# Swapping side chains on a minibinder for a phage head-tail adaptor

The target is a phage head-tail adaptor from Staphylococcaceae, possibly a single domain of it.

Target sequence: MAYHFNSRIEIIKEVEGDDDFLPGGGGTVDKTIAKPWADVRTIKGSEYADLGTTVNEYPIRFIIRYREGIENAHFVKYGKRKYNIKSVTNDNGRNQTLTIFAISKFM

Starting minibinder: HLVAKALRQIYDYLKRNPKDMQEYLRNPMALEPLKQFPGVEDLTQDQLDDLFAAVIDDDEAALEELMSQ

Every structure and change in binding described here comes from computer predictions, and none has been measured.

## Helix 4 and the end of helix 2

Step 1 swaps two aspartates in the binder's helix 4, D49->K and D50->M. D49 rests against the target's P36 and W37, with a backbone hydrogen bond to W37, while D50 forms a salt bridge with the target's R8. With both swaps in place, the binder is predicted to underperform the incumbent, our best design so far and for now the starting one. The model cannot place it reliably. Losing two negative charges and adding a positive one near an arginine is a plausible cause.

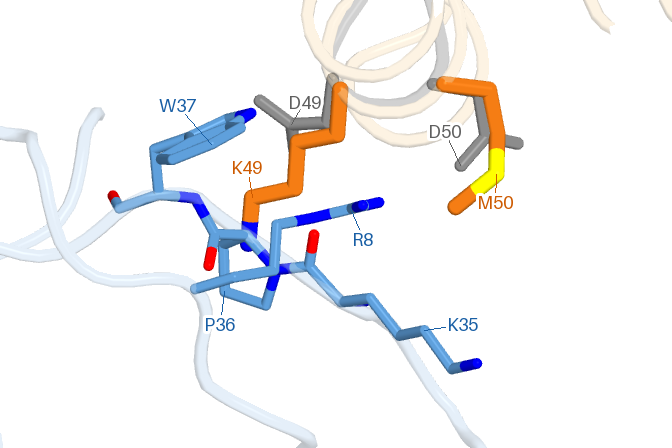
D49->K and D50->M laid onto the earlier pose near R8, K35, P36 and W37, with old side chains gray, new ones orange and target residues blue. Each close-up shows one of several predicted models, with close polar atoms joined by dashes; a bond that most other predictions lack is treated as absent in the text.

Step 2 tries R26->P and A53->I. The binder's R26, at the end of helix 2, makes a backbone-to-backbone hydrogen bond with the target's Y3, and A53 only grazes the target's R8 and W37. Versus the incumbent, this variant is probably the weaker binder, and its position on the target is uncertain. Proline may distort the helix end, or isoleucine may crowd a spot sized for alanine.

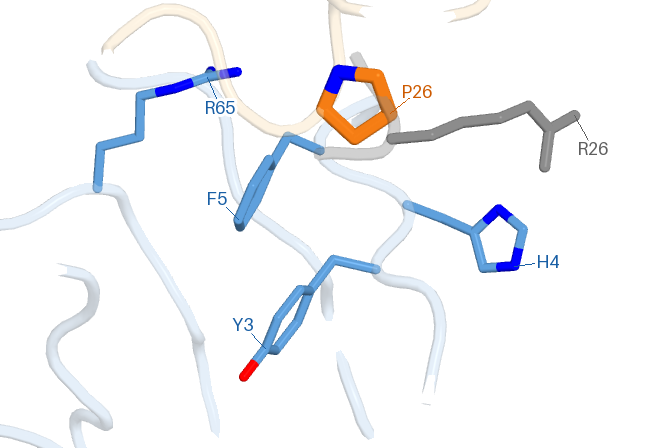
R26->P laid onto the earlier pose beside the target's Y3, H4, F5 and R65.

Step 3 brings in two aromatics, D49->W and I56->Y, replacing binder residues that both lean on the target's W37. The result is a design expected to trail the incumbent in binding. Again no trustworthy pose emerges. Rings can stack well on tryptophan, but these may lack the room, and D49's charge is gone too.

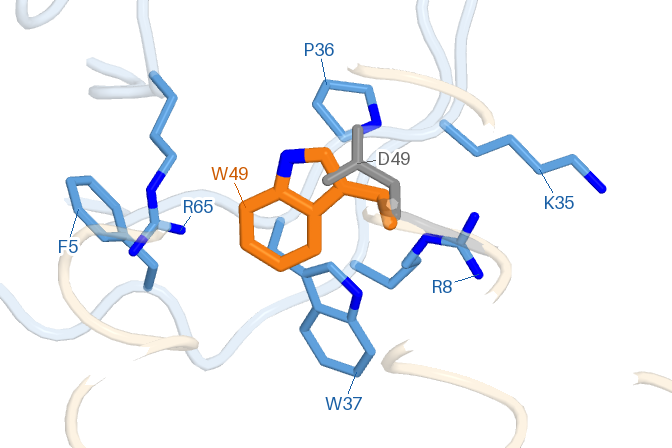
D49->W laid onto the earlier pose near the target's R8, P36 and W37.

## Helix 2 and the residues beyond it

Step 4 combines L25->M, M29->A and L31->E. The binder's L25 pairs its backbone with that of the target's F5, M29 sits against the target's Q96, and L31 in helix 3 has no lasting contact. Given these swaps, the binder's predicted hold on the target stays about the same, so none is kept.

M25 retains the backbone bond and reaches the target's W37, and the binder's P28 picks up Q96. But A29 only brushes R65 and Q96, and E31 hardly meets R65. Small gains and losses may cancel.

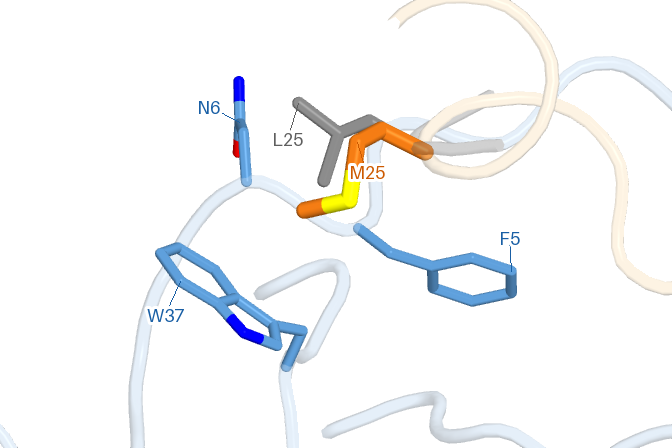
L25->M beside the target's F5, N6 and W37.

Step 5 pairs L25->M with F52->M. The binder's L25 is bonded to the backbone of the target's F5, and F52 in helix 4 lies against W37. With the two methionines in place, the binder outperforms the incumbent in the model and takes over from it.

Both new side chains touch W37, and the bond to F5 survives. Methionine is flexible and its sulfur sits well against aromatic rings, so the pair may fit around the tryptophan more closely. Since M25 was also in step 4's tie, it cannot simply take the credit.

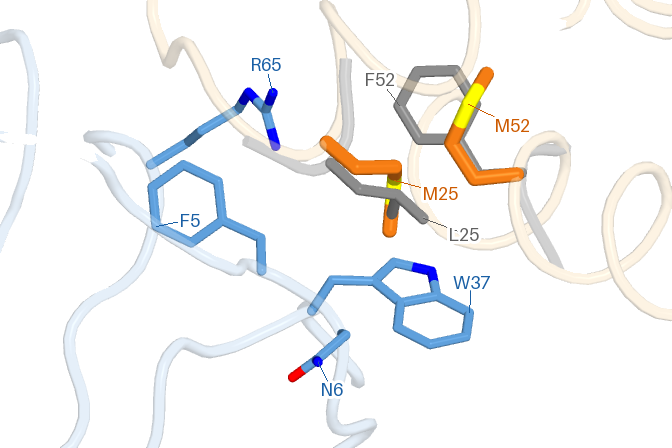
L25->M and F52->M with the target's F5, N6, W37 and R65.

Step 6 makes V3->P, M29->A and L31->E. Of the outgoing binder residues, only M29 has a steady partner, the target's Q96. Versus the incumbent, this variant is probably the stronger binder, and all three swaps carry forward.

P3 stays clear of the target and A29 just skims Q96, but E31 now forms a salt bridge with the target's R65. That bridge is the likeliest source of the gain. It did not form in step 4, which lacked P3 and M52, so its surroundings seem to matter.

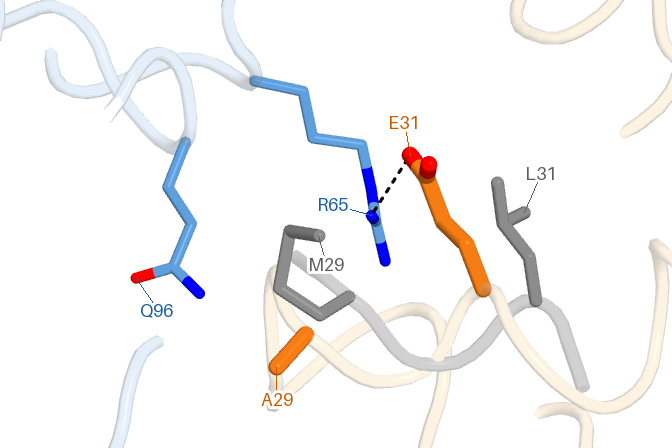
M29->A and L31->E near the target's R65 and Q96.

## Around the target's Y3, W37 and R65

Step 7 tests R26->L and I56->Y. The binder's R26 holds the backbone of the target's Y3, and I56 touches W37. This gives a design predicted to bind far less well than the incumbent.

The contacts do not explain the drop: L26 keeps the backbone bond and adds packing on the target's H4, while Y56 still meets W37. Extra contact does not guarantee a better prediction.

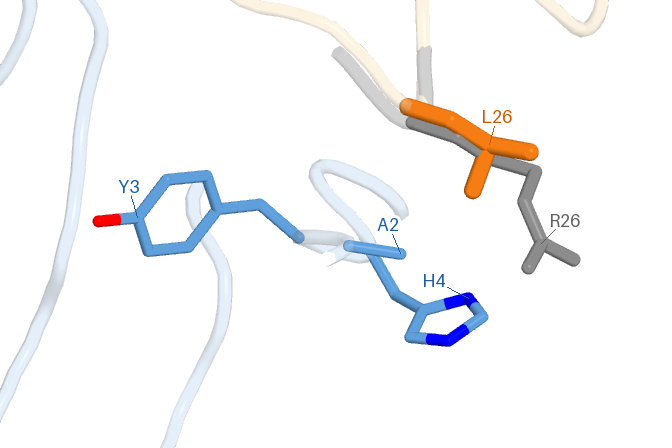
R26->L beside the target's A2, Y3 and H4.

Step 8 makes three conservative swaps, Y24->F, E31->D and D49->E. The binder's Y24 lies against the target's R65 and bonds to it through the backbone, E31 bridges to that same arginine, and D49 sits on P36 and W37. With these present, the binder's hold is expected to loosen sharply.

F24 keeps its bond but not its packing, and the shorter D31 loses the salt bridge. The binder's N27 and P28 lose their backbone bonds to R65, and Q45 slips off it. There are gains: P28 and M52 settle against R65, A53 meets W37, and E49 adds a bond to W37's backbone while keeping the old contacts. Apparently these cannot replace the polar network around R65.

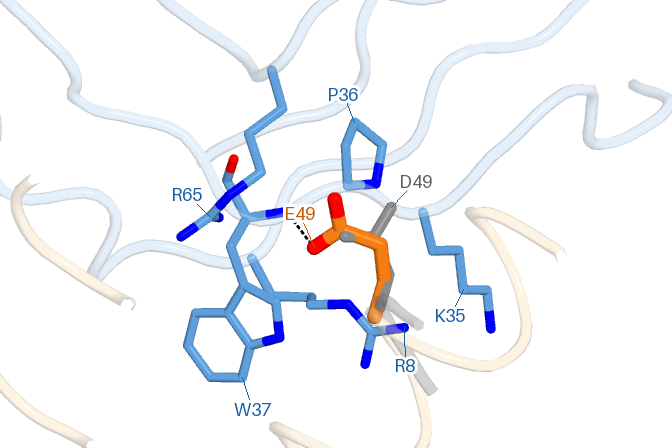
D49->E near the target's R8, P36, W37 and R65.

Step 9 tries M25->L and E31->M. The binder's M25 engages the target's F5 and W37, and E31 is paired with R65. With both swaps in place, the binder falls far below the incumbent in predicted binding. L25 keeps the backbone bond to F5 but no longer reaches W37, and the neutral M31 finds no steady partner. Both losses probably count.

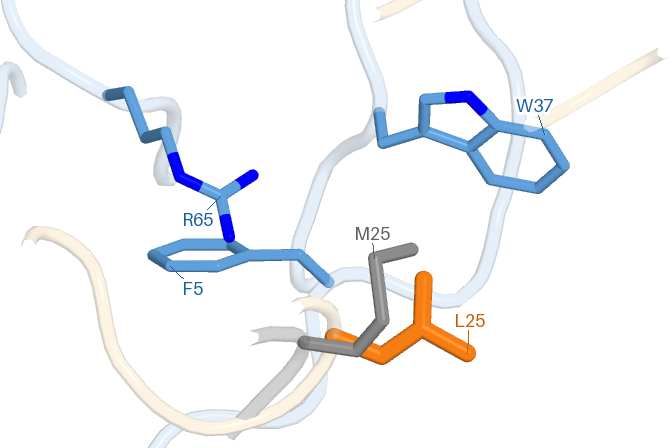
M25->L with the target's F5, W37 and R65.

Step 10 again takes M25 away from the target's F5 and W37 with M25->L, this time alongside E65->K, a binder position in helix 5 with no regular target contact. Versus the incumbent, the variant is probably the weaker binder.

L25 stays bonded to F5 and packs there instead of on W37. K65 makes no lasting contact, and the binder's Q45 leaves the target's R65. The drop is milder than in step 9, which fits a role for E31, though the accompanying swaps differ.

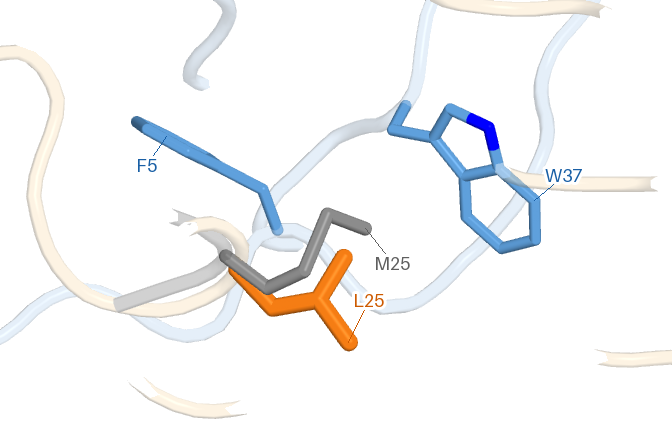
M25->L between the target's F5 and W37.

## Binder positions 26, 28 and 49

Step 11 combines R26->V with D49->Y, replacing the binder residue bonded to the target's Y3 and the one nestled against P36 and W37. The resulting design is computed to bind much more weakly than the incumbent, and it has no dependable pose. Valine is a poor helix former and tyrosine is much bulkier than aspartate, so either could be responsible.

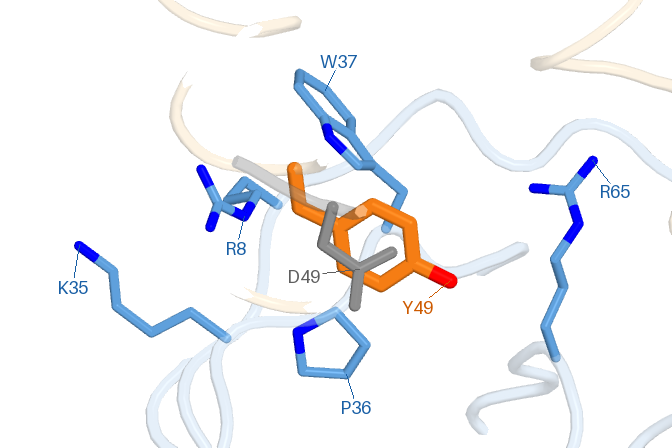
D49->Y near the target's R8, K35, P36 and W37.

Step 12 changes the same two binder residues, the partners of Y3 and of P36 and W37, with R26->L and D49->W. Given this pair, the predicted hold loosens greatly, and the model settles on no clear arrangement. L26 still allowed a pose in step 7, whereas W49 also went without one in step 3, so suspicion for the lost pose falls on the tryptophan.

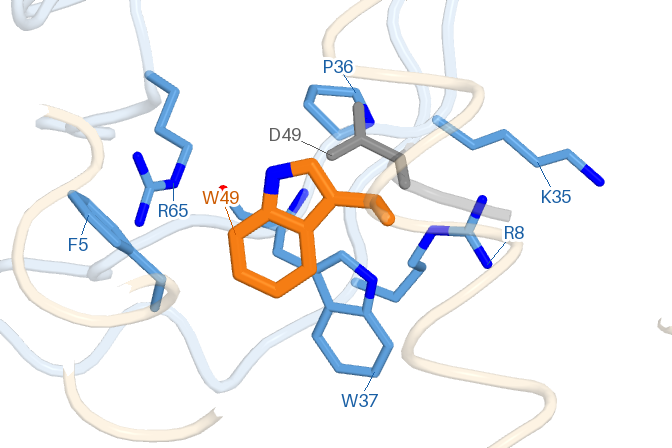
D49->W laid onto the earlier pose among the target's F5, R8, P36, W37 and R65.

Step 13 makes R26->F and P28->E. Next to R26's bond with the target's Y3, the binder's loop residue P28 nestles among Y3, F5, Q96 and T97 and bonds to R65 through its backbone. With these swaps in place, the binder is predicted to underperform the incumbent by a wide margin.

F26 touches the target's H4 but loses the bond to Y3. E28 keeps proline's contacts except for Q96. A charge probably suits this partly aromatic patch poorly, and the loop may miss proline's rigidity.

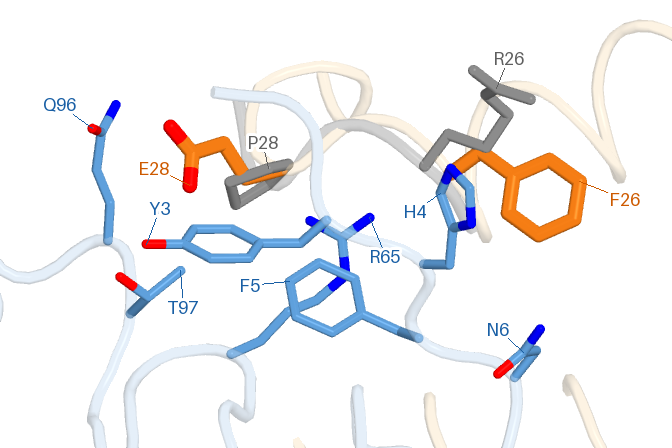
P28->E and R26->F near the target's Y3, H4, F5, R65, Q96 and T97.

## The W37 face and the binder behind it

Step 14 tries M21->F and I56->K. The binder's M21, in helix 2, has no steady contact with the target, while I56 rests on W37. Versus the incumbent, this variant is probably the stronger binder, and it becomes the new incumbent.

F21 stays off the target and K56 still lies against W37, so the contacts give no clear reason. Lysine can lay its carbon chain along a tryptophan and bring its charge near the ring, and phenylalanine might firm up the binder's own packing. Neither is tested alone.

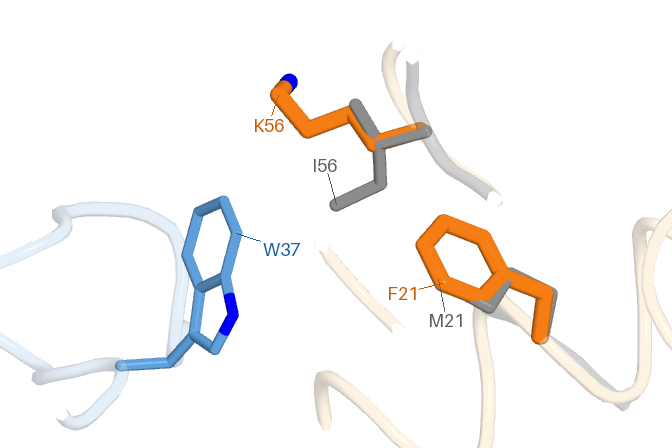
I56->K and M21->F with the target's W37.

Step 15 is a single swap, D49->N, at the binder residue that meets the target's P36 and W37. Here the design is expected to fall far short of the incumbent, and it cannot be placed with confidence.

Asparagine is nearly aspartate's size but has no charge. That points to the negative charge itself, perhaps because the target's R8 and K35 are nearby. Consistent with this, glutamate is the only replacement tried here that retains a pose.

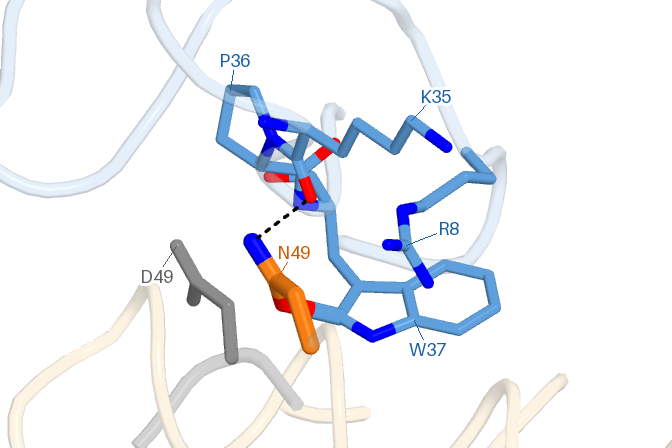
D49->N beside the target's R8, K35, P36 and W37.

Step 16 pairs M25->Y with Q45->E. The binder's M25 contacts the target's F5 and W37, and Q45 in helix 4 leans on R65. With both present, the modelled hold weakens drastically and no convincing pose remains. A glutamate near an arginine looks attractive, but it could compete with the binder's E31, or the rigid tyrosine may not fit where methionine does.

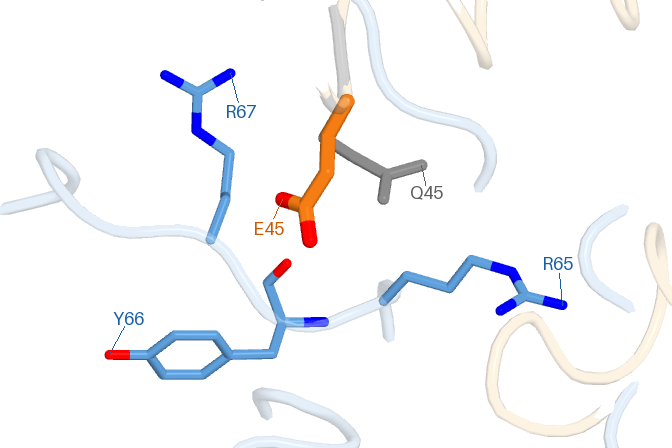
Q45->E laid onto the earlier pose near the target's R65, Y66 and R67.

Step 17 makes F21->M, M25->L and E31->L. The binder's F21 has no regular target partner, M25 meets F5 and W37, and E31 bridges to R65. With these three in place, the binder does far worse than the incumbent in the prediction, and its placement is unresolved. All three restore starting residues, and giving up both M25 and E31 echoes the large drop in step 9.

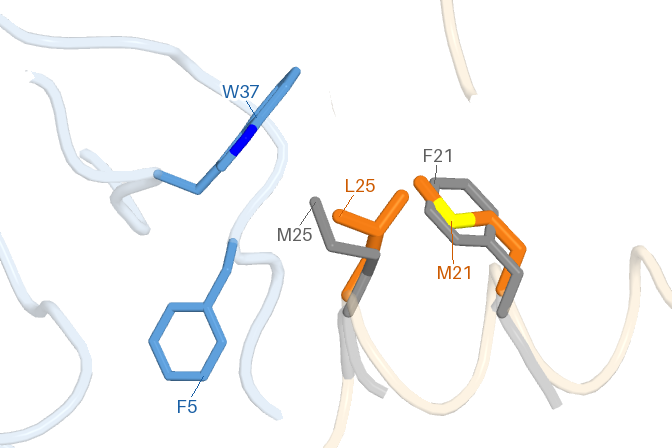
M25->L and F21->M near the target's F5 and W37.

Step 18 is V40->A alone, in a binder loop, where the valine makes no sustained contact with the target. Versus the incumbent, the variant is probably the stronger binder, and the swap is kept.

A40 does not engage the target either, but the binder's M52 regains steady packing on W37. The effect is presumably indirect, with the smaller side chain perhaps letting helix 4 settle differently.

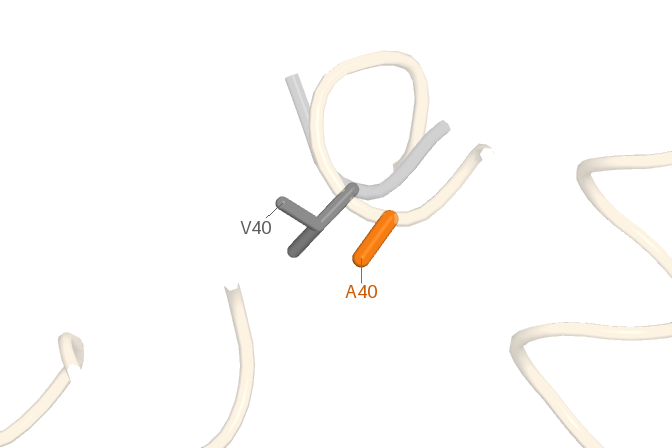
V40->A, with no target residue close enough to be drawn.

## What the target wants

The best design overall is the one from step 18, carrying V3->P, M21->F, L25->M, M29->A, L31->E, V40->A, F52->M and I56->K. It has a confidently modelled interface and is predicted to bind far better than the start.

Its sequence: HLPAKALRQIYDYLKRNPKDFQEYMRNPAAEEPLKQFPGAEDLTQDQLDDLMAAVKDDDEAALEELMSQ

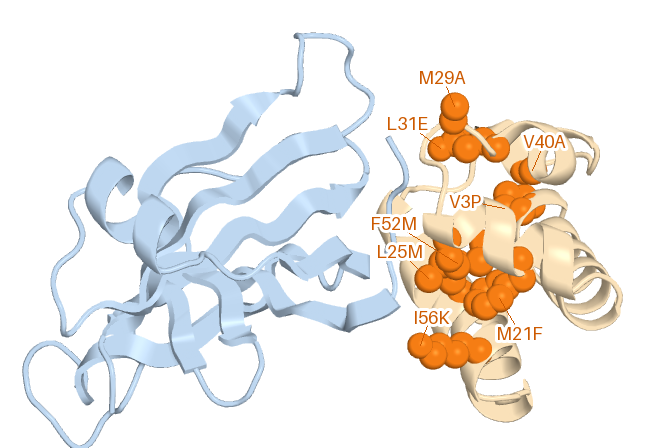
The whole final complex, with the target pale blue, the binder pale orange and side chains that differ from the start as orange spheres.

The predictions favor flexible side chains around the target's W37: methionine at binder positions 25 and 52, and lysine at 56. Beside them, position 49 wants aspartate, and even asparagine is a poor substitute.

They also favor acids facing the target's arginines, with the binder's E31 on R65, D46 on R67 and D50 on R8. At position 31, the length and charge of glutamate both appear to matter. The binder's Y24, N27, P28 and Q45 complete the setting for R65. Backbone bonds from M25 and R26 to the target's F5 and Y3 secure the end of helix 2, and P28 fills the neighboring patch.

Designs are predicted to fare worse with aromatics at 49, tyrosine at 25 or 56, glutamate at 28 or 45, or hydrophobic replacements for R26. Those swaps all came with others, so treat them as cautions. Finally, V40->A suggests that residues away from the target are worth exploring too.